# Side-chain replacements in a minibinder against a Blautia vWA domain-containing protein

The target is a vWA domain-containing protein from Blautia.

Target sequence: MEKSTNTSESSDIPEFICVLDRSLSMYGREKTIIQSFNRWLEEQQKNSEEALVTVALCNEKCELLYSRMPIQYIKKMDSFSYYVKGHTAYLDAVDEVLSLICRFQSESRTNRSQVLFFMVTDGLDNSSTRVKKKELEERIEVFCDRGWEVLFGGKDIASEFREASDMFLEMRKHKTNLQNYLLR

Starting minibinder: VSITFSKEALRQFALLSTDEALDLLGLAGDSGDAAARARQVAAALDAYRSGEIDLDTFYERFNRVFEQ

Co-folded model of the target and the binder:
């Protein structure tokens, strides 16, 4: 028996949220970040299904290179868009991005979007980063109860972007209604 | 903590319809605060699309909406 709500169409659009540490701790990793993101993008754009992409570049501040932008409008990254500067306050910036995106989702026609959240940092702020990283992971688990998938990266960036690609392609294949109208 | 939208993000929003851009920015709701911000964003988009303002002015106006 079919069950339909006003949220099913909007909640079917998967979202990729990519938060990249751009602090000086990422020095030397720029080429790998750029190449890995561009490979991810190329693979995703072969698919005509709708998807939204957020790319946040964070140090002690946060710049949204893209914010919930339809994937066909995303351009390849280069050294003008991704470069390292500033100090690591990455976890506060990630928390702010999460809050903003959640607010945007709650005020749109969807409240059940499938999200892949991919966070990339090398973790050089080690005295407070482990504790703060664990706290952030715990906060993110609240979003996992809402259907979010989370991937943490920074040790093998190219491999982690490939994993993100496979996960998001799978999510885009399963965007139809598994959770949207039967599990409320 | 400040979040800013890049000029590239803003160019891309200008390619969408105003209704789609407002929805993606969480400004499609009926609250008075959302409606005021939606008018400001829509006006900035229209001015940029028409050539009345350049990208630098658009950047300043757009990001000001989200400072509060």
């Amino acid at each position: 028996m079919e069950k339909s709500t006003n949220t099913s169409e909007s909640s079917d659009i998967p979202e990729f949220i990519c938060v990249l540490d751009r602090s000086l701790s990422m020095y030397g990793r720029e080429k790998t970040i750029i190449q890995s993101f561009n490979r991810w993008l190329e693979e995703q754009q072969k698919n005509s299904e709708e998807a939204l992409v957020t790319v946040a570049l964070c140090n002690e501040k946060c710049e949204l290179l893209y914010s919930r932008m339809p994937i066909q409008y995303i351009k390849k990254m280069d050294s003008f868009s991704y470069y390292v500067k500033g100090h690591t306050a990455y976890l506060d910036a990630v928390d702010e991005v999460l809050s903003l995106i959640c607010r945007f989702q709650s005020e749109s026609r969807t409240n059940r979007s499938q999200v892949l959240f991919f966070m990339v940092t090398d973790g050089l702020d080690n005295s407070s980063t482990r504790v703060k990283k664990k706290e952030l992971e715990e906060r993110i688990e609240v979003f996992c109860d809402r259907g979010w998938e989370v991937l943490f990266g920074g040790k093998d960036i190219a491999s982690e972007f490939r994993e993100a690609s496979d996960m998001f392609l799978e999510m885009r294949k399963h965007k139809t209604n598994l959770q949207n109208y039967l599990l409320r | 903590v400040s979040i800013t939208f890049s000029k590239e993000a803003l160019r891309q929003f200008a390619l969408l319809s105003t209704d789609e851009a407002l929805d993606l920015l969480g400004l499609a709701g009926d609250s008075g605060d959302a409606a005021a911000r939606a008018r400001q964003v829509a006006a900035a988009l229209d001015a940029y699309r028409s050539g009345e303002i350049d990208l630098d002015t658009f950047y300043e106006r757009f990001n000001r909406v989200f400072e509060q």

The structures and outcomes described here are all predictions, with no binding experiment behind them.

## Trial 1: Ile3Lys

Ile3Lys is expected to reduce affinity sharply relative to the parent, the best design so far, which here is the starting sequence. In the binder's strand, Ile3 lies against target Cys62, Leu64, Glu96 and Leu100. With lysine, the binder cannot be placed reliably, probably because a charge is costly to bury in this largely nonpolar patch.

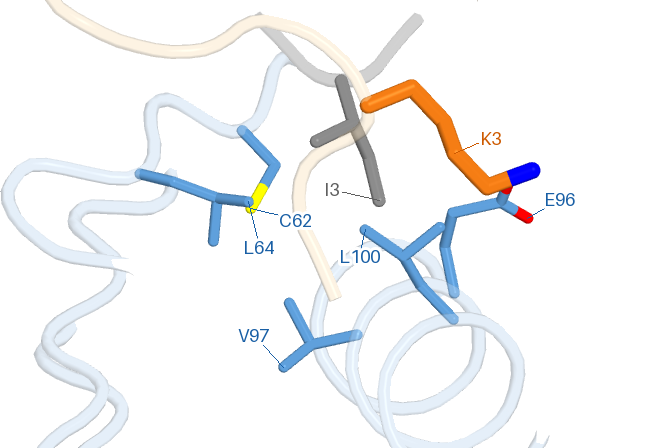
Ile3Lys laid onto the parent's pose, with the old side chain gray, the new one orange, and target Cys62, Leu64, Glu96, Val97 and Leu100 blue. Dashes in these pictures mark polar contacts in a single prediction; the description keeps to bonds found in a majority of the models.

## Trial 2: Ile3Asn

The Ile3Asn replacement is far inferior by the score. Again no dependable pose emerges. Asparagine is neutral and close to isoleucine in size, so the patch around target Leu64 and Leu100 appears to need a hydrophobic partner, and avoiding charge is not enough. Ile3 stays.

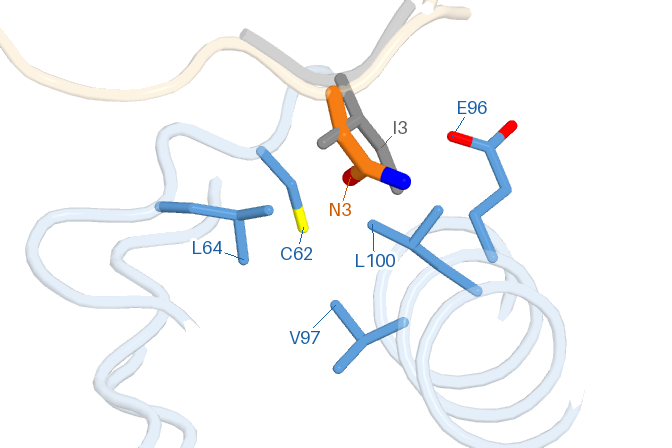
Ile3Asn beside target Cys62, Leu64, Glu96, Val97 and Leu100.

## Trial 3: Ser6Glu

Ser6Glu is inferior to the parent by the score and is dropped. Binder Ser6 touches target Glu63 and hydrogen bonds through its hydroxyl to the backbone of target Leu64 and Leu65. Glutamate keeps the main-chain bond to Leu64 but loses those side-chain bonds and the Glu63 contact. New contacts from binder Asp23 to target Ser108 and Arg109 apparently do not compensate.

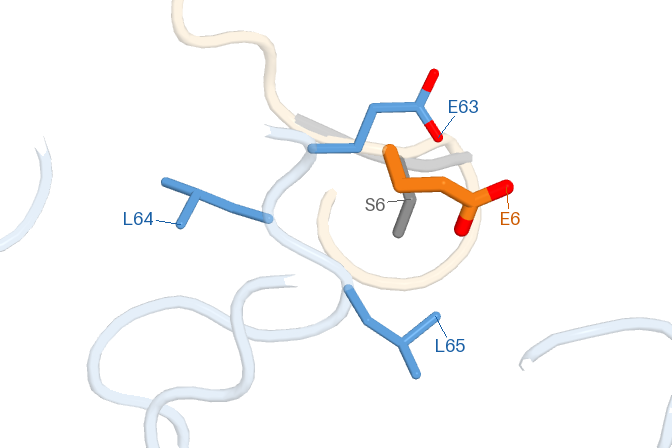
Ser6Glu with target Glu63, Leu64 and Leu65.

## Trial 4: Glu20Arg

Glu20Arg is expected to enhance affinity, and this variant becomes the parent. Glu20, in the binder's second helix, has no stable partner, whereas arginine forms a salt bridge with target Glu50. Charge complementarity is the likely benefit, although binder Ile3 also picks up target Val97, and binder Asp23 gains a hydrogen bond to target Ser108.

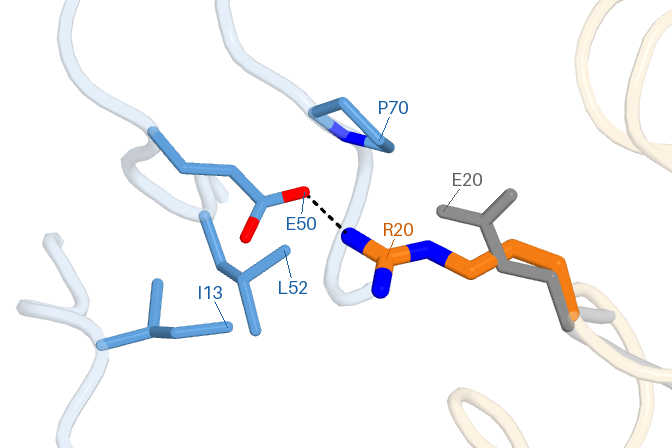
Glu20Arg with target Ile13, Glu50, Leu52 and Pro70.

## Trial 5: Leu24Gly

By the score, Leu24Gly is far inferior, so the parent stands. Leu24, also in the second helix, rests on target Leu52 while its backbone hydrogen bonds to target Arg68. Glycine only grazes target Ser67, Arg68 and Phe104. Removing the side chain presumably leaves a gap and may also loosen the helix.

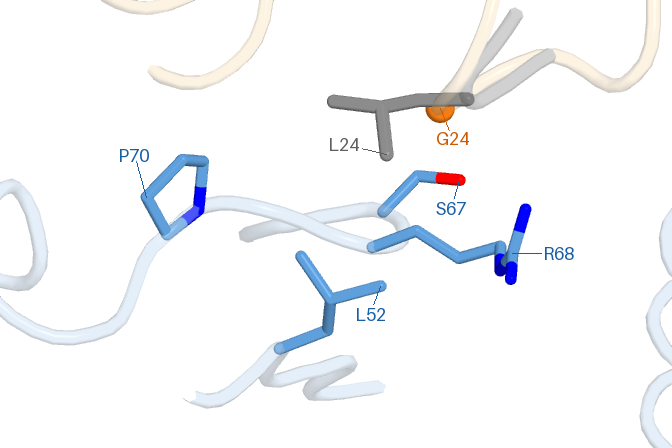
Leu24Gly near target Leu52, Ser67, Arg68 and Pro70.

## Trial 6: Val1Thr

Val1Thr leaves predicted affinity about where it was and is not adopted. The parent's N-terminal valine touches target Lys61, Asp92 and Ala93. Threonine meets target Glu96 instead, and binder Ile3 loses target Val97. The terminus seems able to trade contacts at little cost.

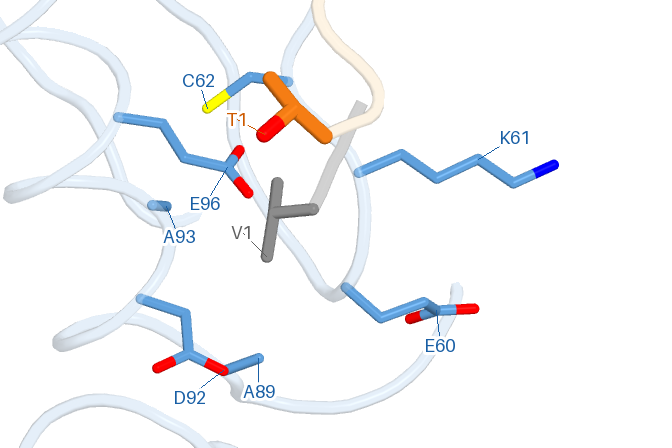
Val1Thr among target residues including Lys61, Asp92, Ala93 and Glu96.

## Trial 7: Leu25Glu

Leu25Glu is expected to reduce affinity greatly. In the parent, Leu25 of the second helix leans on target Phe104, but the variant has no trustworthy bound arrangement. A carboxylate is probably a poor substitute for hydrocarbon against that aromatic ring, and leucine is retained.

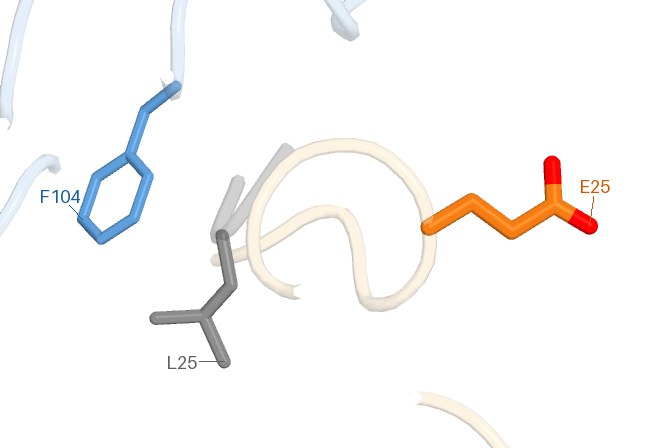
Leu25Glu laid onto the parent's pose, next to target Phe104.

## Trial 8: Phe13Leu

With Phe13Leu, the design is inferior by the score. Phe13, in the binder's first helix, spans target Ser67 and Met69, while leucine reaches only Met69. Binder Leu16 gains a contact with that methionine too, but the broader ring seems to cover this surface better, and it stays.

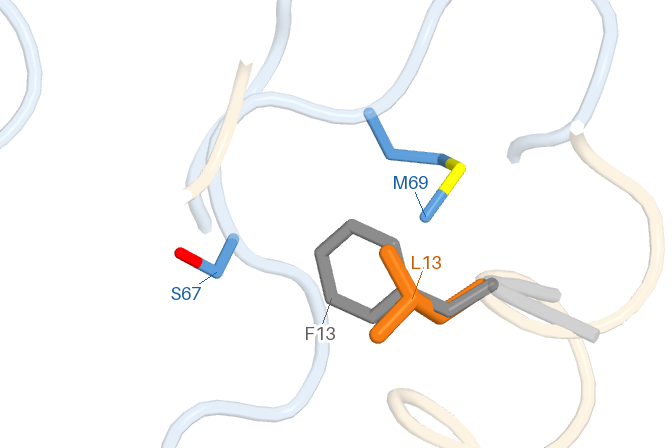
Phe13Leu with target Ser67 and Met69.

## Trial 9: Phe5Leu

The Phe5Leu replacement is expected to reduce affinity and is set aside. From the binder's strand, Phe5 contacts target Leu64, Ser67 and Phe104, and leucine falls short of Phe104. Binder Ile3 also loses target Val97, and binder Asp23 its bond to target Ser108. The ring's reach may help seat the binder across the target's strand and helix.

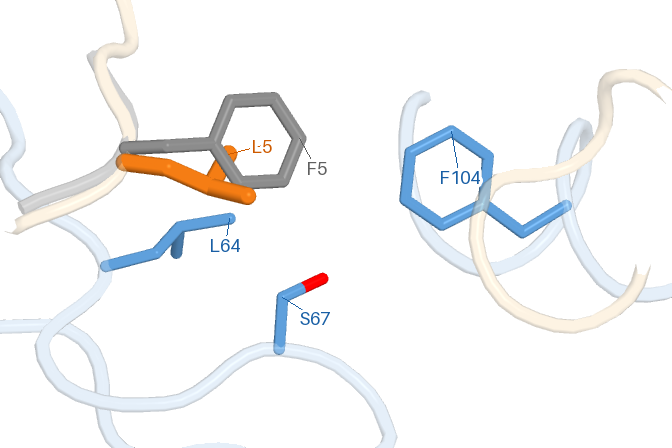
Phe5Leu with target Leu64, Ser67 and Phe104.

## Trial 10: Leu25Tyr

Leu25Tyr comes out far inferior by the score. Tyrosine preserves leucine's contact with target Phe104 and adds packing and a hydrogen bond to the backbone at target Ser67. However, binder Phe13 loses both target Ser67 and Met69, suggesting that the larger side chain crowds out a useful neighbour. The parent keeps Leu25.

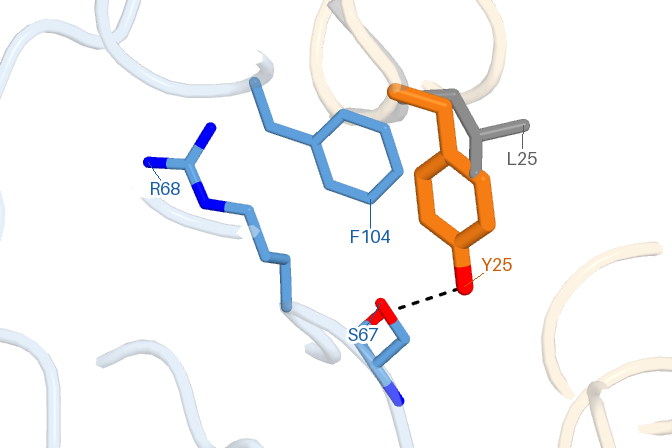
Leu25Tyr beside target Ser67, Arg68 and Phe104.

## Trial 11: Leu24Ile

Leu24Ile is expected to reduce affinity substantially and is discarded. Isoleucine retains the backbone hydrogen bond to target Arg68, but lies against target Arg68 and Pro70 instead of Leu52. The bond from binder Asp23 to target Ser108 also disappears. Since the two side chains are isomers, shape probably matters here: branching next to the backbone may keep isoleucine from reaching Leu52.

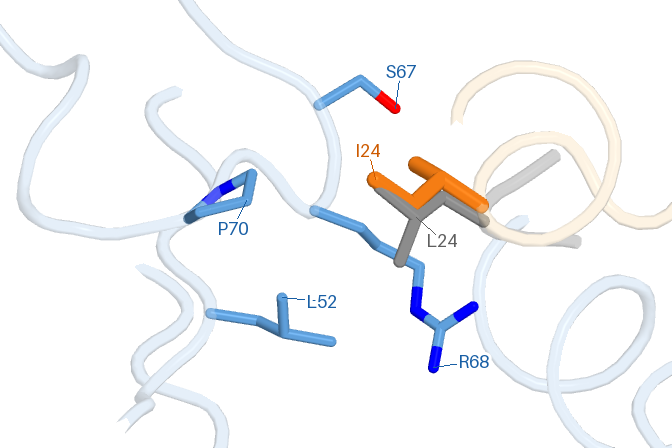
Leu24Ile with target Leu52, Ser67, Arg68 and Pro70.

## Trial 12: Ala9Asn

Ala9Asn is superior by the score and joins Arg20 in the parent. Ala9, in the binder's first helix, offers only a main-chain hydrogen bond to target Leu65. Asparagine keeps it, bonds to the backbone of target Leu64 and Ser67, and fits against target Leu65 and Tyr66. The longer side chain plausibly helps by engaging more of this strand, though the trial cannot separate packing from hydrogen bonding.

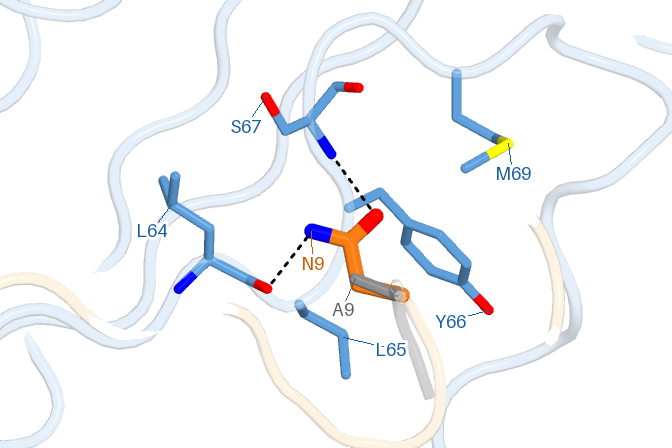
Ala9Asn alongside target Leu64, Leu65, Tyr66, Ser67 and Met69.

## Trial 13: Ala28Ser

Predicted affinity is essentially unchanged by Ala28Ser, so alanine remains. This binder loop residue brushes target Glu107 and Arg109, and serine adds only a glancing contact with target Ser108. The position seems too peripheral for a hydroxyl to matter.

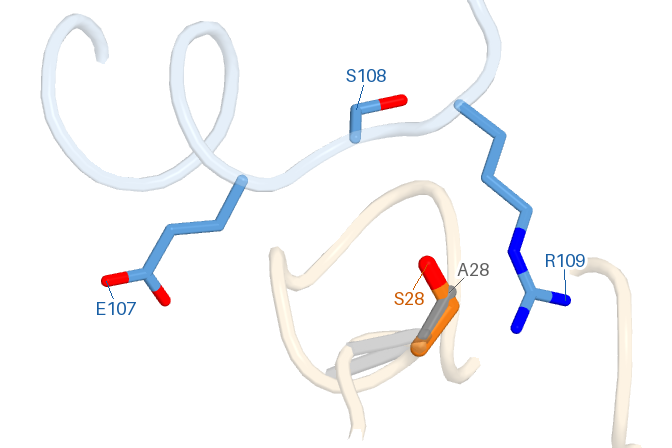
Ala28Ser near target Glu107, Ser108 and Arg109.

## Trial 14: Asn9Met

Asn9Met is about level with the parent by the score. Methionine gives up asparagine's hydrogen bonds to target Leu64, Leu65 and Ser67, and settles against target Tyr66 and Ser67. Nonpolar packing can apparently stand in for those bonds, and the Tyr66 contact shared by both side chains may be what counts. Asn9 is carried forward.

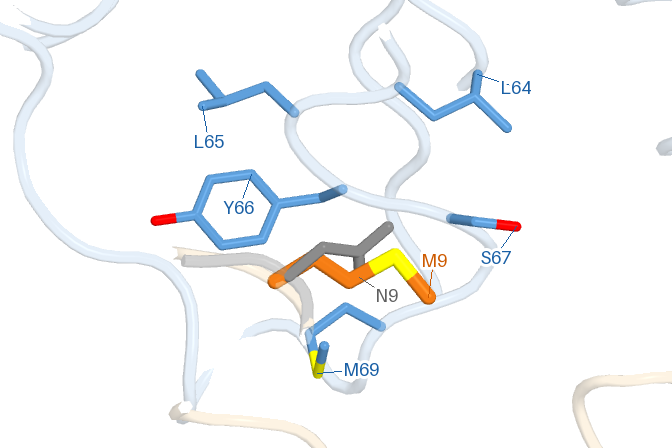
Asn9Met alongside target Leu64, Leu65, Tyr66, Ser67 and Met69.

## Trial 15: Gln12Ala

The Gln12Ala replacement is expected to enhance affinity and enters the parent. In the binder's first helix, Gln12 contacts target Met69 and Tyr73, whereas alanine keeps Met69 and exchanges Tyr73 for target Tyr66. A methyl group may fit more closely, avoid partly burying an amide, or stabilize the helix. The contacts do not distinguish these explanations.

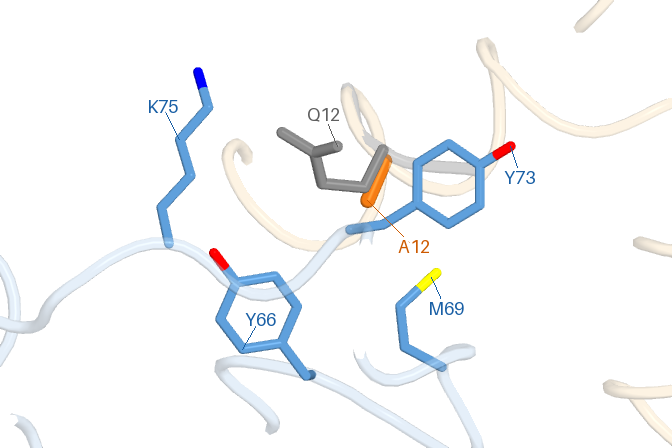
Gln12Ala with target Tyr66, Met69, Tyr73 and Lys75.

## Trial 16: Val1Leu

Val1Leu makes no appreciable difference to expected affinity, and valine stays. Both side chains touch target Asp92 and Ala93, with leucine reaching target Glu60 in place of Glu96. Extra hydrocarbon seems to buy little in these acidic surroundings.

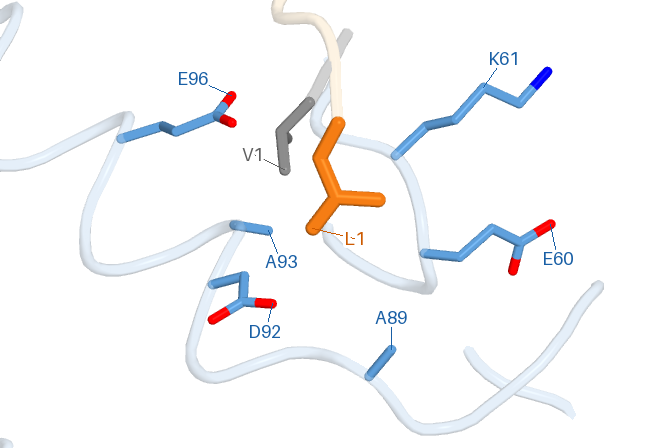
Val1Leu among target residues including Glu60, Asp92, Ala93 and Glu96.

## Trial 17: Leu24Asn

Leu24Asn is far inferior to the parent by the score and is not kept. Leucine's packing against target Leu52 and Pro70 is lost, along with its backbone bond to target Arg68. The binder shifts, and asparagine instead bonds to the backbone of target Leu65 and touches target Tyr66. Binder Ile3 and Asp23 lose target Val97 and Ser108, respectively, suggesting that Leu24 helps hold the whole pose.

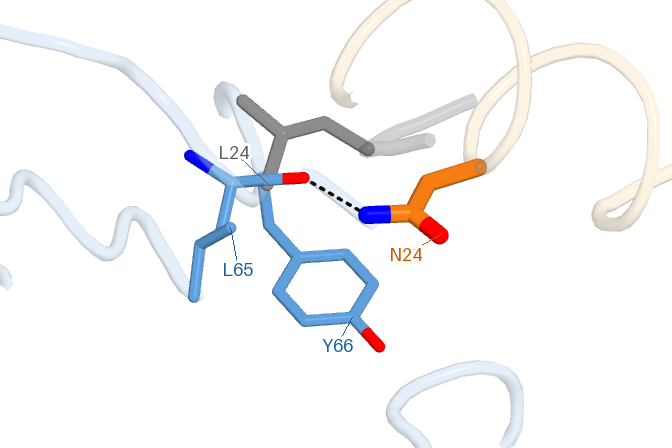
Leu24Asn with the parent laid onto the new pose, beside target Leu65 and Tyr66.

## The design with Ala9Asn, Gln12Ala and Glu20Arg

The best design carries Ala9Asn, Gln12Ala and Glu20Arg. It is far superior to the starting minibinder by the score, and its interface is predicted with confidence.

Final sequence: VSITFSKENLRAFALLSTDRALDLLGLAGDSGDAAARARQVAAALDAYRSGEIDLDTFYERFNRVFEQ

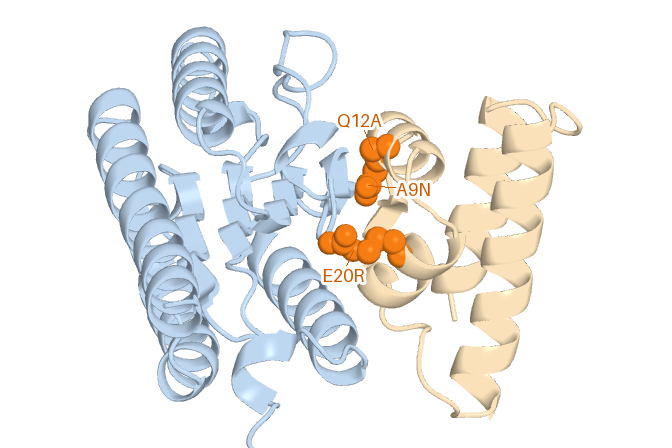
The whole final complex, with the target pale blue, the binder pale orange, and the side chains from Ala9Asn, Gln12Ala and Glu20Arg as orange spheres.

## What this target wants from a binder

The predictions favor a binder that pairs with the target's strand, as binder Ser2 and Thr4 do through main-chain bonds in the region of target Cys62 and Leu64. Just beyond, binder position 6 prefers a small hydrogen-bonding serine to glutamate. Position 9 does better with asparagine than alanine, with methionine about as good as asparagine, while position 12 prefers alanine to glutamine.

They also favor closely fitted hydrophobic side chains: binder Ile3 against target Leu64 and Leu100, binder Phe5 and Leu25 against target Phe104, binder Phe13 against target Met69, and binder Leu24 against target Leu52 and Pro70. Leu24 looks especially particular, since every replacement tried loses the Leu52 contact and much of the predicted performance. A positive side chain at binder position 20 complements target Glu50, whereas positions 1 and 28 tolerate the modest changes tried without benefit.

The changes to avoid, on these predictions, are polar or charged side chains at binder positions 3, 24 and 25, glycine or isoleucine at 24, a bulky tyrosine at 25, and leucine in place of the aromatic rings at 5 and 13.